# Substitutions in an antibody Fv against a cold shock domain protein

The target is a CSD domain-containing protein, and the sequence here may be just one domain of it. Cold shock domains (CSDs) are small beta barrels that typically bind single-stranded nucleic acids. The antibody's site lies mostly on strands and loops, where exposed aromatic side chains sit among lysines and arginines.

Target sequence: MEEINALIGPSLGKSPTKQPKAKRKPGVVISFDANKGYGFIKGHGRSIFFHINECDEMDTVNIPVGERVSYEVGKDSSGKRCAVNVKSEAKR

Starting Fv: VH: QVQLVQSGAEVKKPGASVKVSCKAFGYTFTDYRMHWVRQAPGQGLEWVGWIIVNGGYPNYAQKFQGRVTMTRDTSISTAYMELSRLRSDDTAVYYCARGKSPYYYENGIDYWGQGTMVTVSS VL: DIQMTQSPSSVSASVGDRVTIACRASQSIDSSVNWYQQRPGKAPQLLIYAASKLQSGVPSRFSGSGSGTDFTLTINSLQPEDFATYYCQQEDYDPGTFGGGTKLEIK

All structures and binding effects here are computed, and none has been measured. Numbering runs sequentially along each chain and follows no antibody scheme.

In the starting model, the heavy chain covers target I30, F40 and F49 and reaches K36, D76 and K80. The light chain meets target G45, R46 and R81, largely through aspartates.

## Variant 1: heavy Y104S and light D94L

Heavy Y104, in CDR-H3, hydrogen bonds to target D76 and S78 and lies against D76 and K80. Light D94, in CDR-L3, shares a backbone hydrogen bond with target G45. The model suggests that serine and leucine at these positions leave affinity much lower than before, so the starting design stays.

The variant cannot be placed reliably on the target, leaving its contacts unknown. Either substitution could be responsible.

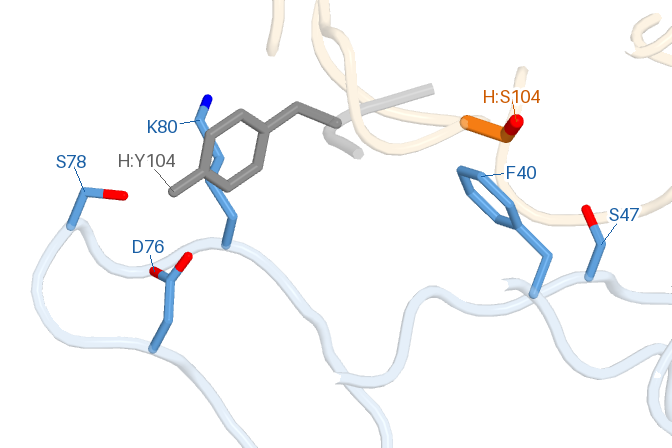
Heavy Y104S, laid onto the earlier design's pose, with the old side chain gray, the new one orange and target F40, S47, D76, S78 and K80 blue. Throughout, dashed lines are the polar contacts of just the one model drawn; the text counts only contacts that most of the models share.

## Variant 2: heavy Y105P

Heavy Y105, in CDR-H3, rests on target S47 and hydrogen bonds to its backbone. With Y105P, the predicted association improves greatly, and this becomes the best design so far.

Proline only grazes target F40 and S47. Elsewhere, heavy N54 gains a backbone hydrogen bond to target S31, and light D92 loses one to target R46. These contacts hardly explain so large a gain. Proline may favor a suitable loop shape, or tyrosine may be too bulky here.

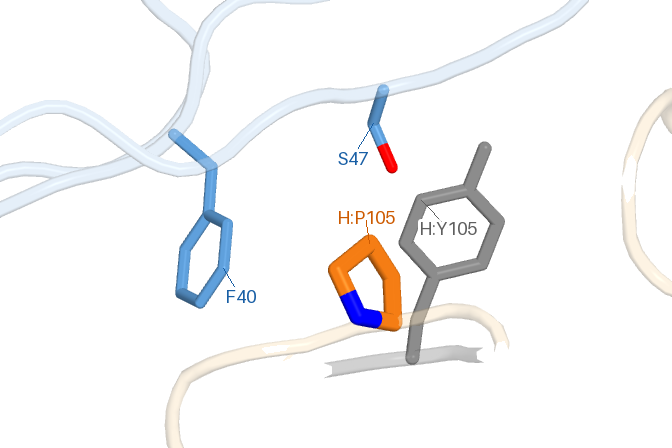
Heavy Y105P beside target F40 and S47, with the old binder laid onto the new pose.

## Variant 3: heavy Y104L

With P105 beside it, heavy Y104 lies against target P10, D76 and K80 and still hydrogen bonds to D76 and S78. The Y104L variant is predicted to bind far less tightly than the best design so far and is dropped.

No dependable pose emerges. Leucine is hydrophobic but has neither a flat ring nor a hydroxyl, so hydrophobicity alone probably does not satisfy this polar patch.

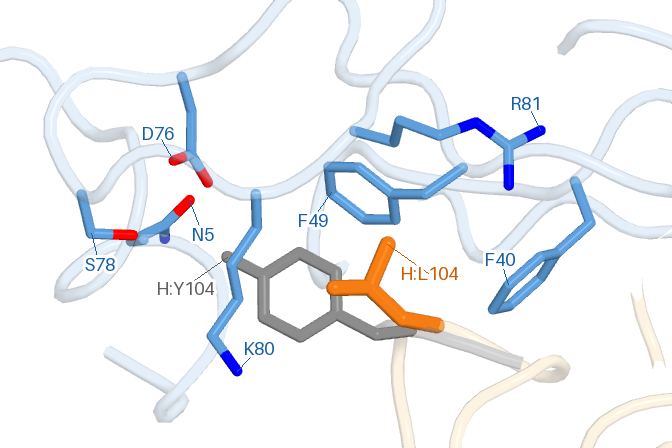
Heavy Y104L with target N5, F40, F49, D76, S78, K80 and R81.

## Variant 4: light S56I

Light S56, in CDR-L2, only brushes target M1. With isoleucine there, the binder is expected to bind about as strongly as the best design so far, and serine stays.

Isoleucine makes similarly faint contact with target E3. This peripheral position apparently offers a larger side chain little to bury itself against.

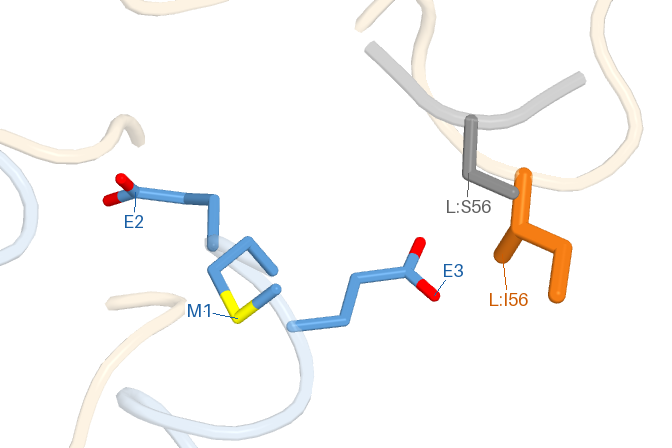
Light S56I near target M1, E2 and E3.

## Variant 5: heavy I109M

Heavy I109, toward the end of CDR-H3, makes no lasting contact with the target. The model suggests that I109M leaves affinity far lower than before, so isoleucine is kept.

The pose is too uncertain for contacts to explain the loss. One possibility is that the branched isoleucine supports the loop in a way that the longer, more flexible methionine cannot.

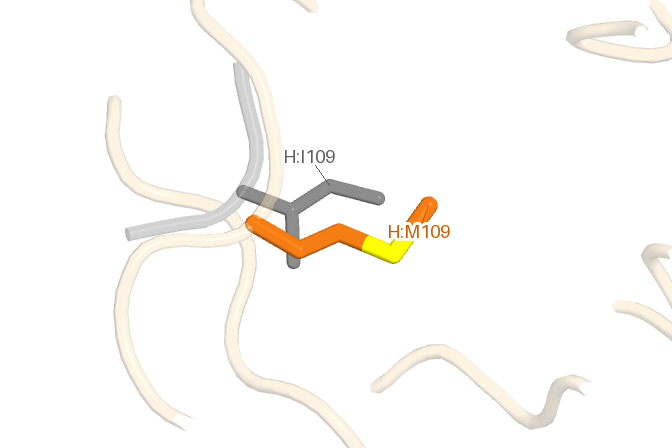
Heavy I109M, with no target residue close enough to be drawn.

## Variant 6: light D94Y

In the best design so far, light D94 forms a salt bridge with target K42 as well as its backbone bond to G45. With D94Y, the modelled association deteriorates sharply, and the substitution is set aside.

There is no trustworthy complex to inspect. Tyrosine could in principle keep the backbone bond, so the lost charge or the added bulk is the likelier cause. Either would also apply to the leucine in variant 1.

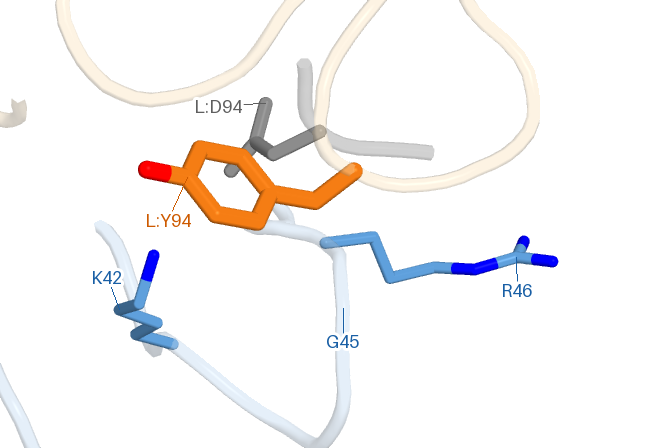
Light D94Y, laid onto the earlier design's pose, with target K42, G45 and R46.

## Variant 7: heavy Y103L and heavy P105W

Heavy Y103 sits against target P10, Y38 and F49, while heavy P105 skims F40 and S47. The variant with both CDR-H3 substitutions is predicted to bind much less tightly than the best design so far, and neither is kept.

Its placement is unresolved. Leucine may fit the aromatic patch poorly, and tryptophan may crowd or reshape the loop, but the effects cannot be separated.

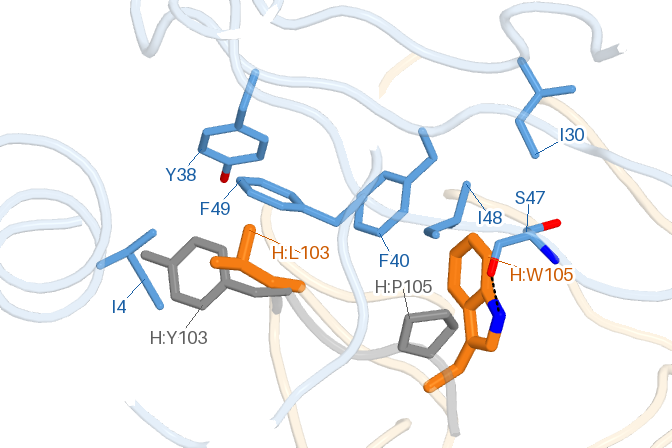
Heavy Y103L and P105W with target I4, I30, Y38, F40, S47, I48 and F49.

## Variant 8: heavy Y104S

Serine now comes on its own, replacing the tyrosine that contacts target P10, D76, S78 and K80. This binder is computed to bind more weakly than the best design so far, so Y104 stays.

Serine scarcely reaches target K80, and the hydrogen bonds to D76 and S78 disappear. Light D92 regains its backbone bond to target R46, heavy N54 loses its bond to target S31, and light K53 is no longer near the like charge of target K80. Losing the tyrosine's reach and packing probably outweighs any relief.

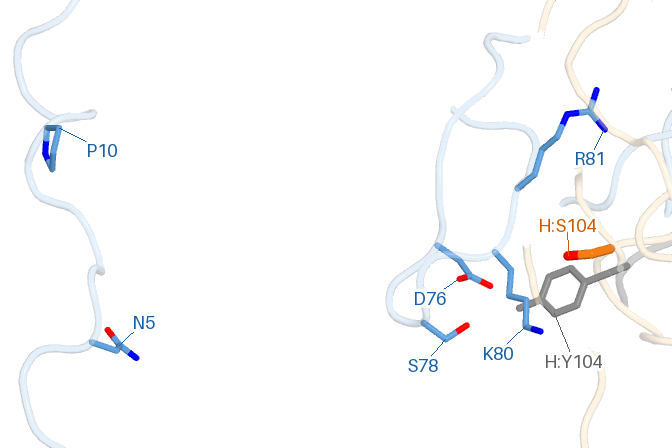
Heavy Y104S with target N5, P10, D76, S78, K80 and R81.

## Variant 9: heavy Y104D

This substitution puts a negative charge where heavy Y104 touches both target D76 and K80. The model suggests that it leaves affinity much lower than before, and it is not carried forward.

No reliable pose is found. Aspartate might pair with the lysine, but it lacks the ring and may be repelled by target D76. With leucine and serine also falling short, the position seems to need both the size and the polar tip of tyrosine.

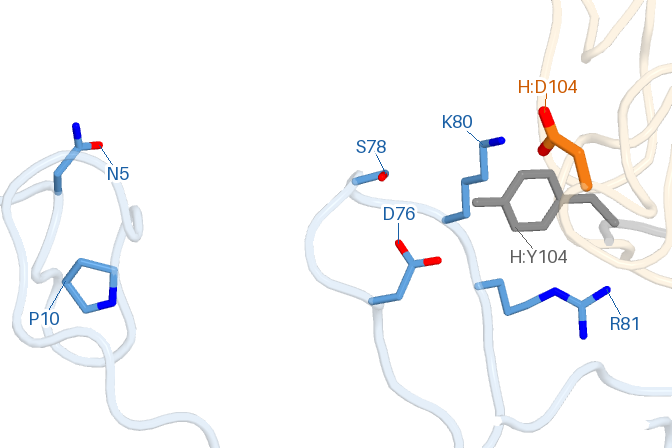
Heavy Y104D with target N5, P10, D76, S78, K80 and R81.

## Variant 10: light Y49F

Light Y49 is a framework residue with no persistent target contact. With Y49F, which removes its hydroxyl, the predicted association seems to hold, and the design keeps tyrosine.

Phenylalanine does not engage the target either. The backbone bond from heavy N54 to target S31 is lost, suggesting that neither it nor the hydroxyl contributes much.

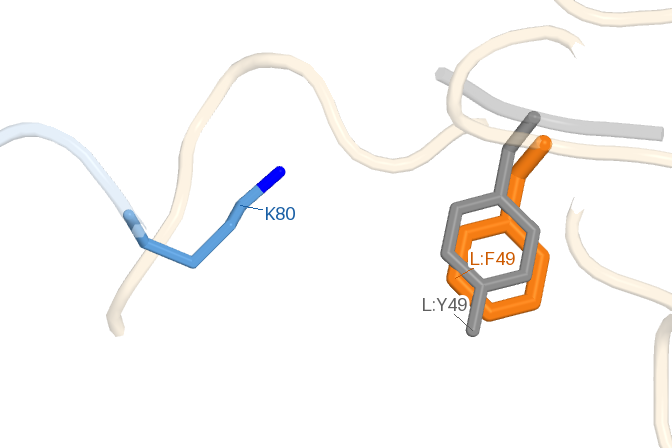
Light Y49F with target K80.

## Variant 11: light S32T

Light S32, in CDR-L1, makes glancing contact with target R81. The S32T variant is predicted to bind far less tightly than the best design so far and is discarded.

Threonine has no stable contact with the target. Light D92 gains a salt bridge to target R46, and light Y93 settles against target G45. Heavy N54 loses its bond to target S31, and light K53 is no longer close to target K80. These mixed changes do not explain the drop, though the extra methyl group may disturb nearby loops.

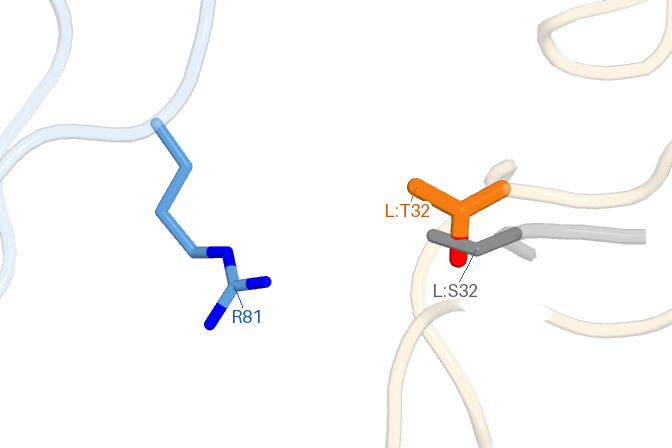
Light S32T with target R81.

## Variant 12: heavy N107D

Heavy N107, in CDR-H3, only just reaches target K80. With aspartate there, the binder is predicted to bind more strongly than the best design so far, so N107D is carried forward alongside Y105P.

Heavy D107 forms a salt bridge with target K80. Aspartate is nearly the same size as asparagine, so the gain probably comes from adding a complementary charge where the side chain already fits.

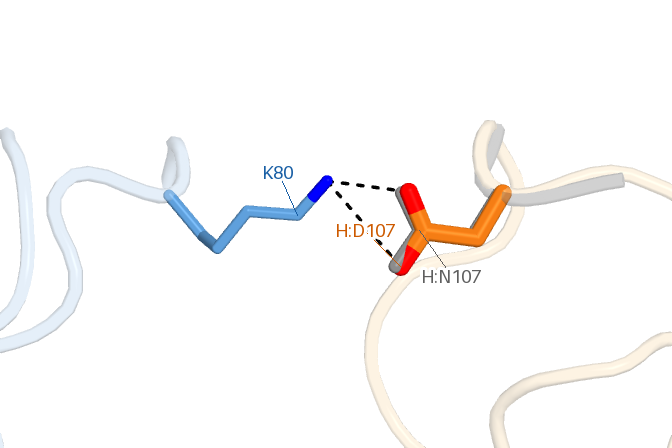
Heavy N107D with target K80.

## Variant 13: heavy R33W and light E91M

Heavy R33, in CDR-H1, hydrogen bonds to target S47, while light E91, in CDR-L3, has no regular target partner. The model suggests that R33W and E91M together leave affinity higher than before, and both join the best design so far.

Tryptophan lies against target F40 and S47, and methionine makes no lasting contact. The heavy N54 bond to target S31 and the light D94 salt bridge to target K42 are lost. An aromatic ring plausibly suits F40 and its basic surroundings better than a positive charge does, but neither substitution is tested alone.

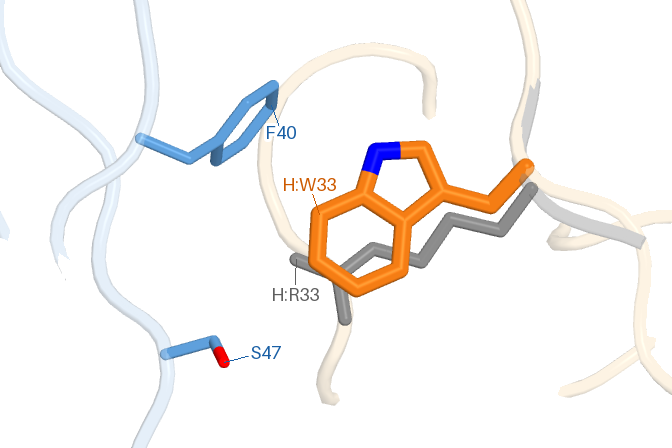
Heavy R33W with target F40 and S47.

## Variant 14: heavy N59W and heavy E106V

Heavy N59, in CDR-H2, hydrogen bonds to target K42, and heavy E106, in CDR-H3, lightly touches target K80 and R81. With N59W and E106V, the computed association deteriorates badly, so both are left out.

The bound arrangement is uncertain. Each substitution puts a hydrophobic side chain near positive charges in place of a polar one, and either could account for the loss.

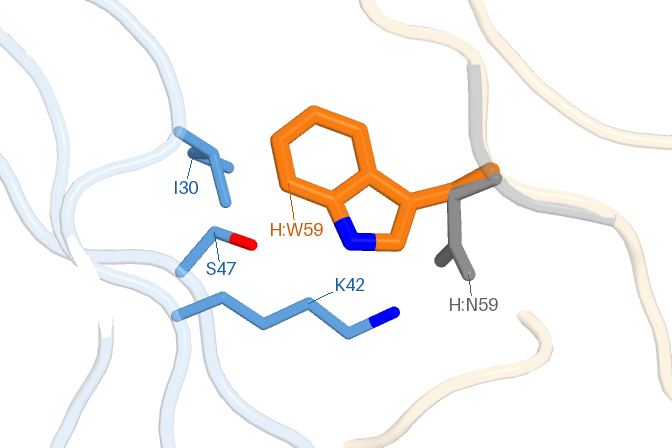
Heavy N59W, laid onto the earlier design's pose, with target I30, K42 and S47.

## Variant 15: heavy Y57I and heavy P105Y

Heavy Y57, in CDR-H2, covers target I30, and heavy P105 now rests on target F40. The variant combining Y57I with a return to Y105 is predicted to bind much less tightly than the best design so far and is not kept.

Isoleucine still covers target I30, but the restored tyrosine finds no steady partner, and heavy W33 loses contact with target S47. Variant 2 makes the loss of proline the likelier cause, although Y57I may contribute.

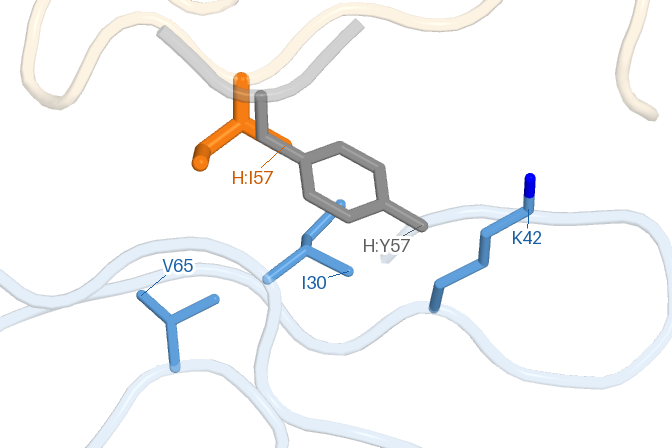
Heavy Y57I with target I30, K42 and V65.

## Variant 16: heavy W33L and light D94L

Heavy W33 contacts target F40 and S47, and light D94 retains its backbone bond to target G45. With leucine at both positions, the binder is expected to bind far more weakly than the best design so far, and both substitutions are dropped.

No credible pose is available. Leucine may cover target F40 less well, but every variant replacing light D94 fares poorly, so W33L cannot be singled out.

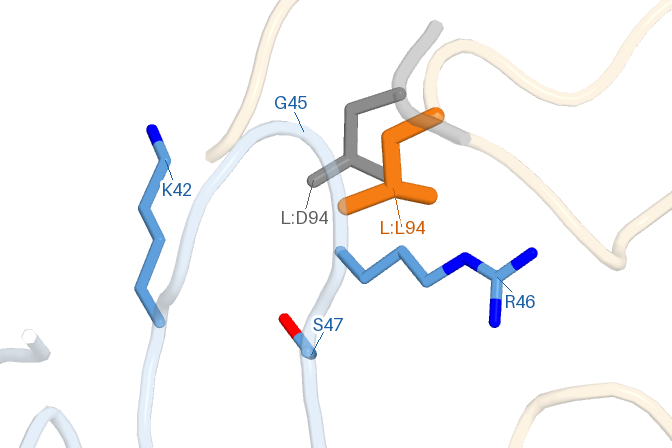
Light D94L with target K42, G45, R46 and S47.

## The best design and what the target wants

Variant 13 ranks best overall, carrying heavy R33W, Y105P and N107D and light E91M. It is predicted to bind far better than the start, and its interface is modelled with confidence.

Final Fv: VH: QVQLVQSGAEVKKPGASVKVSCKAFGYTFTDYWMHWVRQAPGQGLEWVGWIIVNGGYPNYAQKFQGRVTMTRDTSISTAYMELSRLRSDDTAVYYCARGKSPYYPEDGIDYWGQGTMVTVSS VL: DIQMTQSPSSVSASVGDRVTIACRASQSIDSSVNWYQQRPGKAPQLLIYAASKLQSGVPSRFSGSGSGTDFTLTINSLQPEDFATYYCQQMDYDPGTFGGGTKLEIK

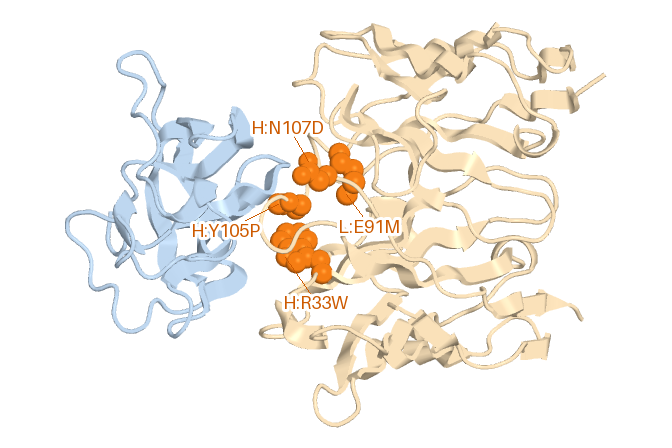
The whole final complex, with the target pale blue, the binder pale orange and the side chains that differ from the start as orange spheres.

The predictions favor aromatic side chains over the target's hydrophobic face. Heavy Y103 lies on target I8, L12, Y38 and F49, and heavy W33 on F40 and S47, while heavy I52 and Y57 cover I30. The clearest evidence, from single substitutions, is in CDR-H3: tyrosine at heavy 104 to span target D76 and K80, proline at heavy 105 beside F40, and aspartate at heavy 107 to pair with K80.

Around that center, the models favor acidic and polar partners. Heavy D31 pairs with target K36, light D30 with R46 and R81, and light D92 with R81. Hydrogen bonds join heavy N54 to target D33, heavy N59 to K42, light Y93 to R46, and the light D94 backbone to G45. Most of these positions are not varied, so their roles rest on the modelled contacts.

The predictions argue against shortening heavy Y104, putting a large aromatic at heavy 105, or replacing light D94 with a bulky uncharged residue. They also favor keeping heavy I109 and light S32, where even conservative substitutions are very costly despite little or no direct contact with the target.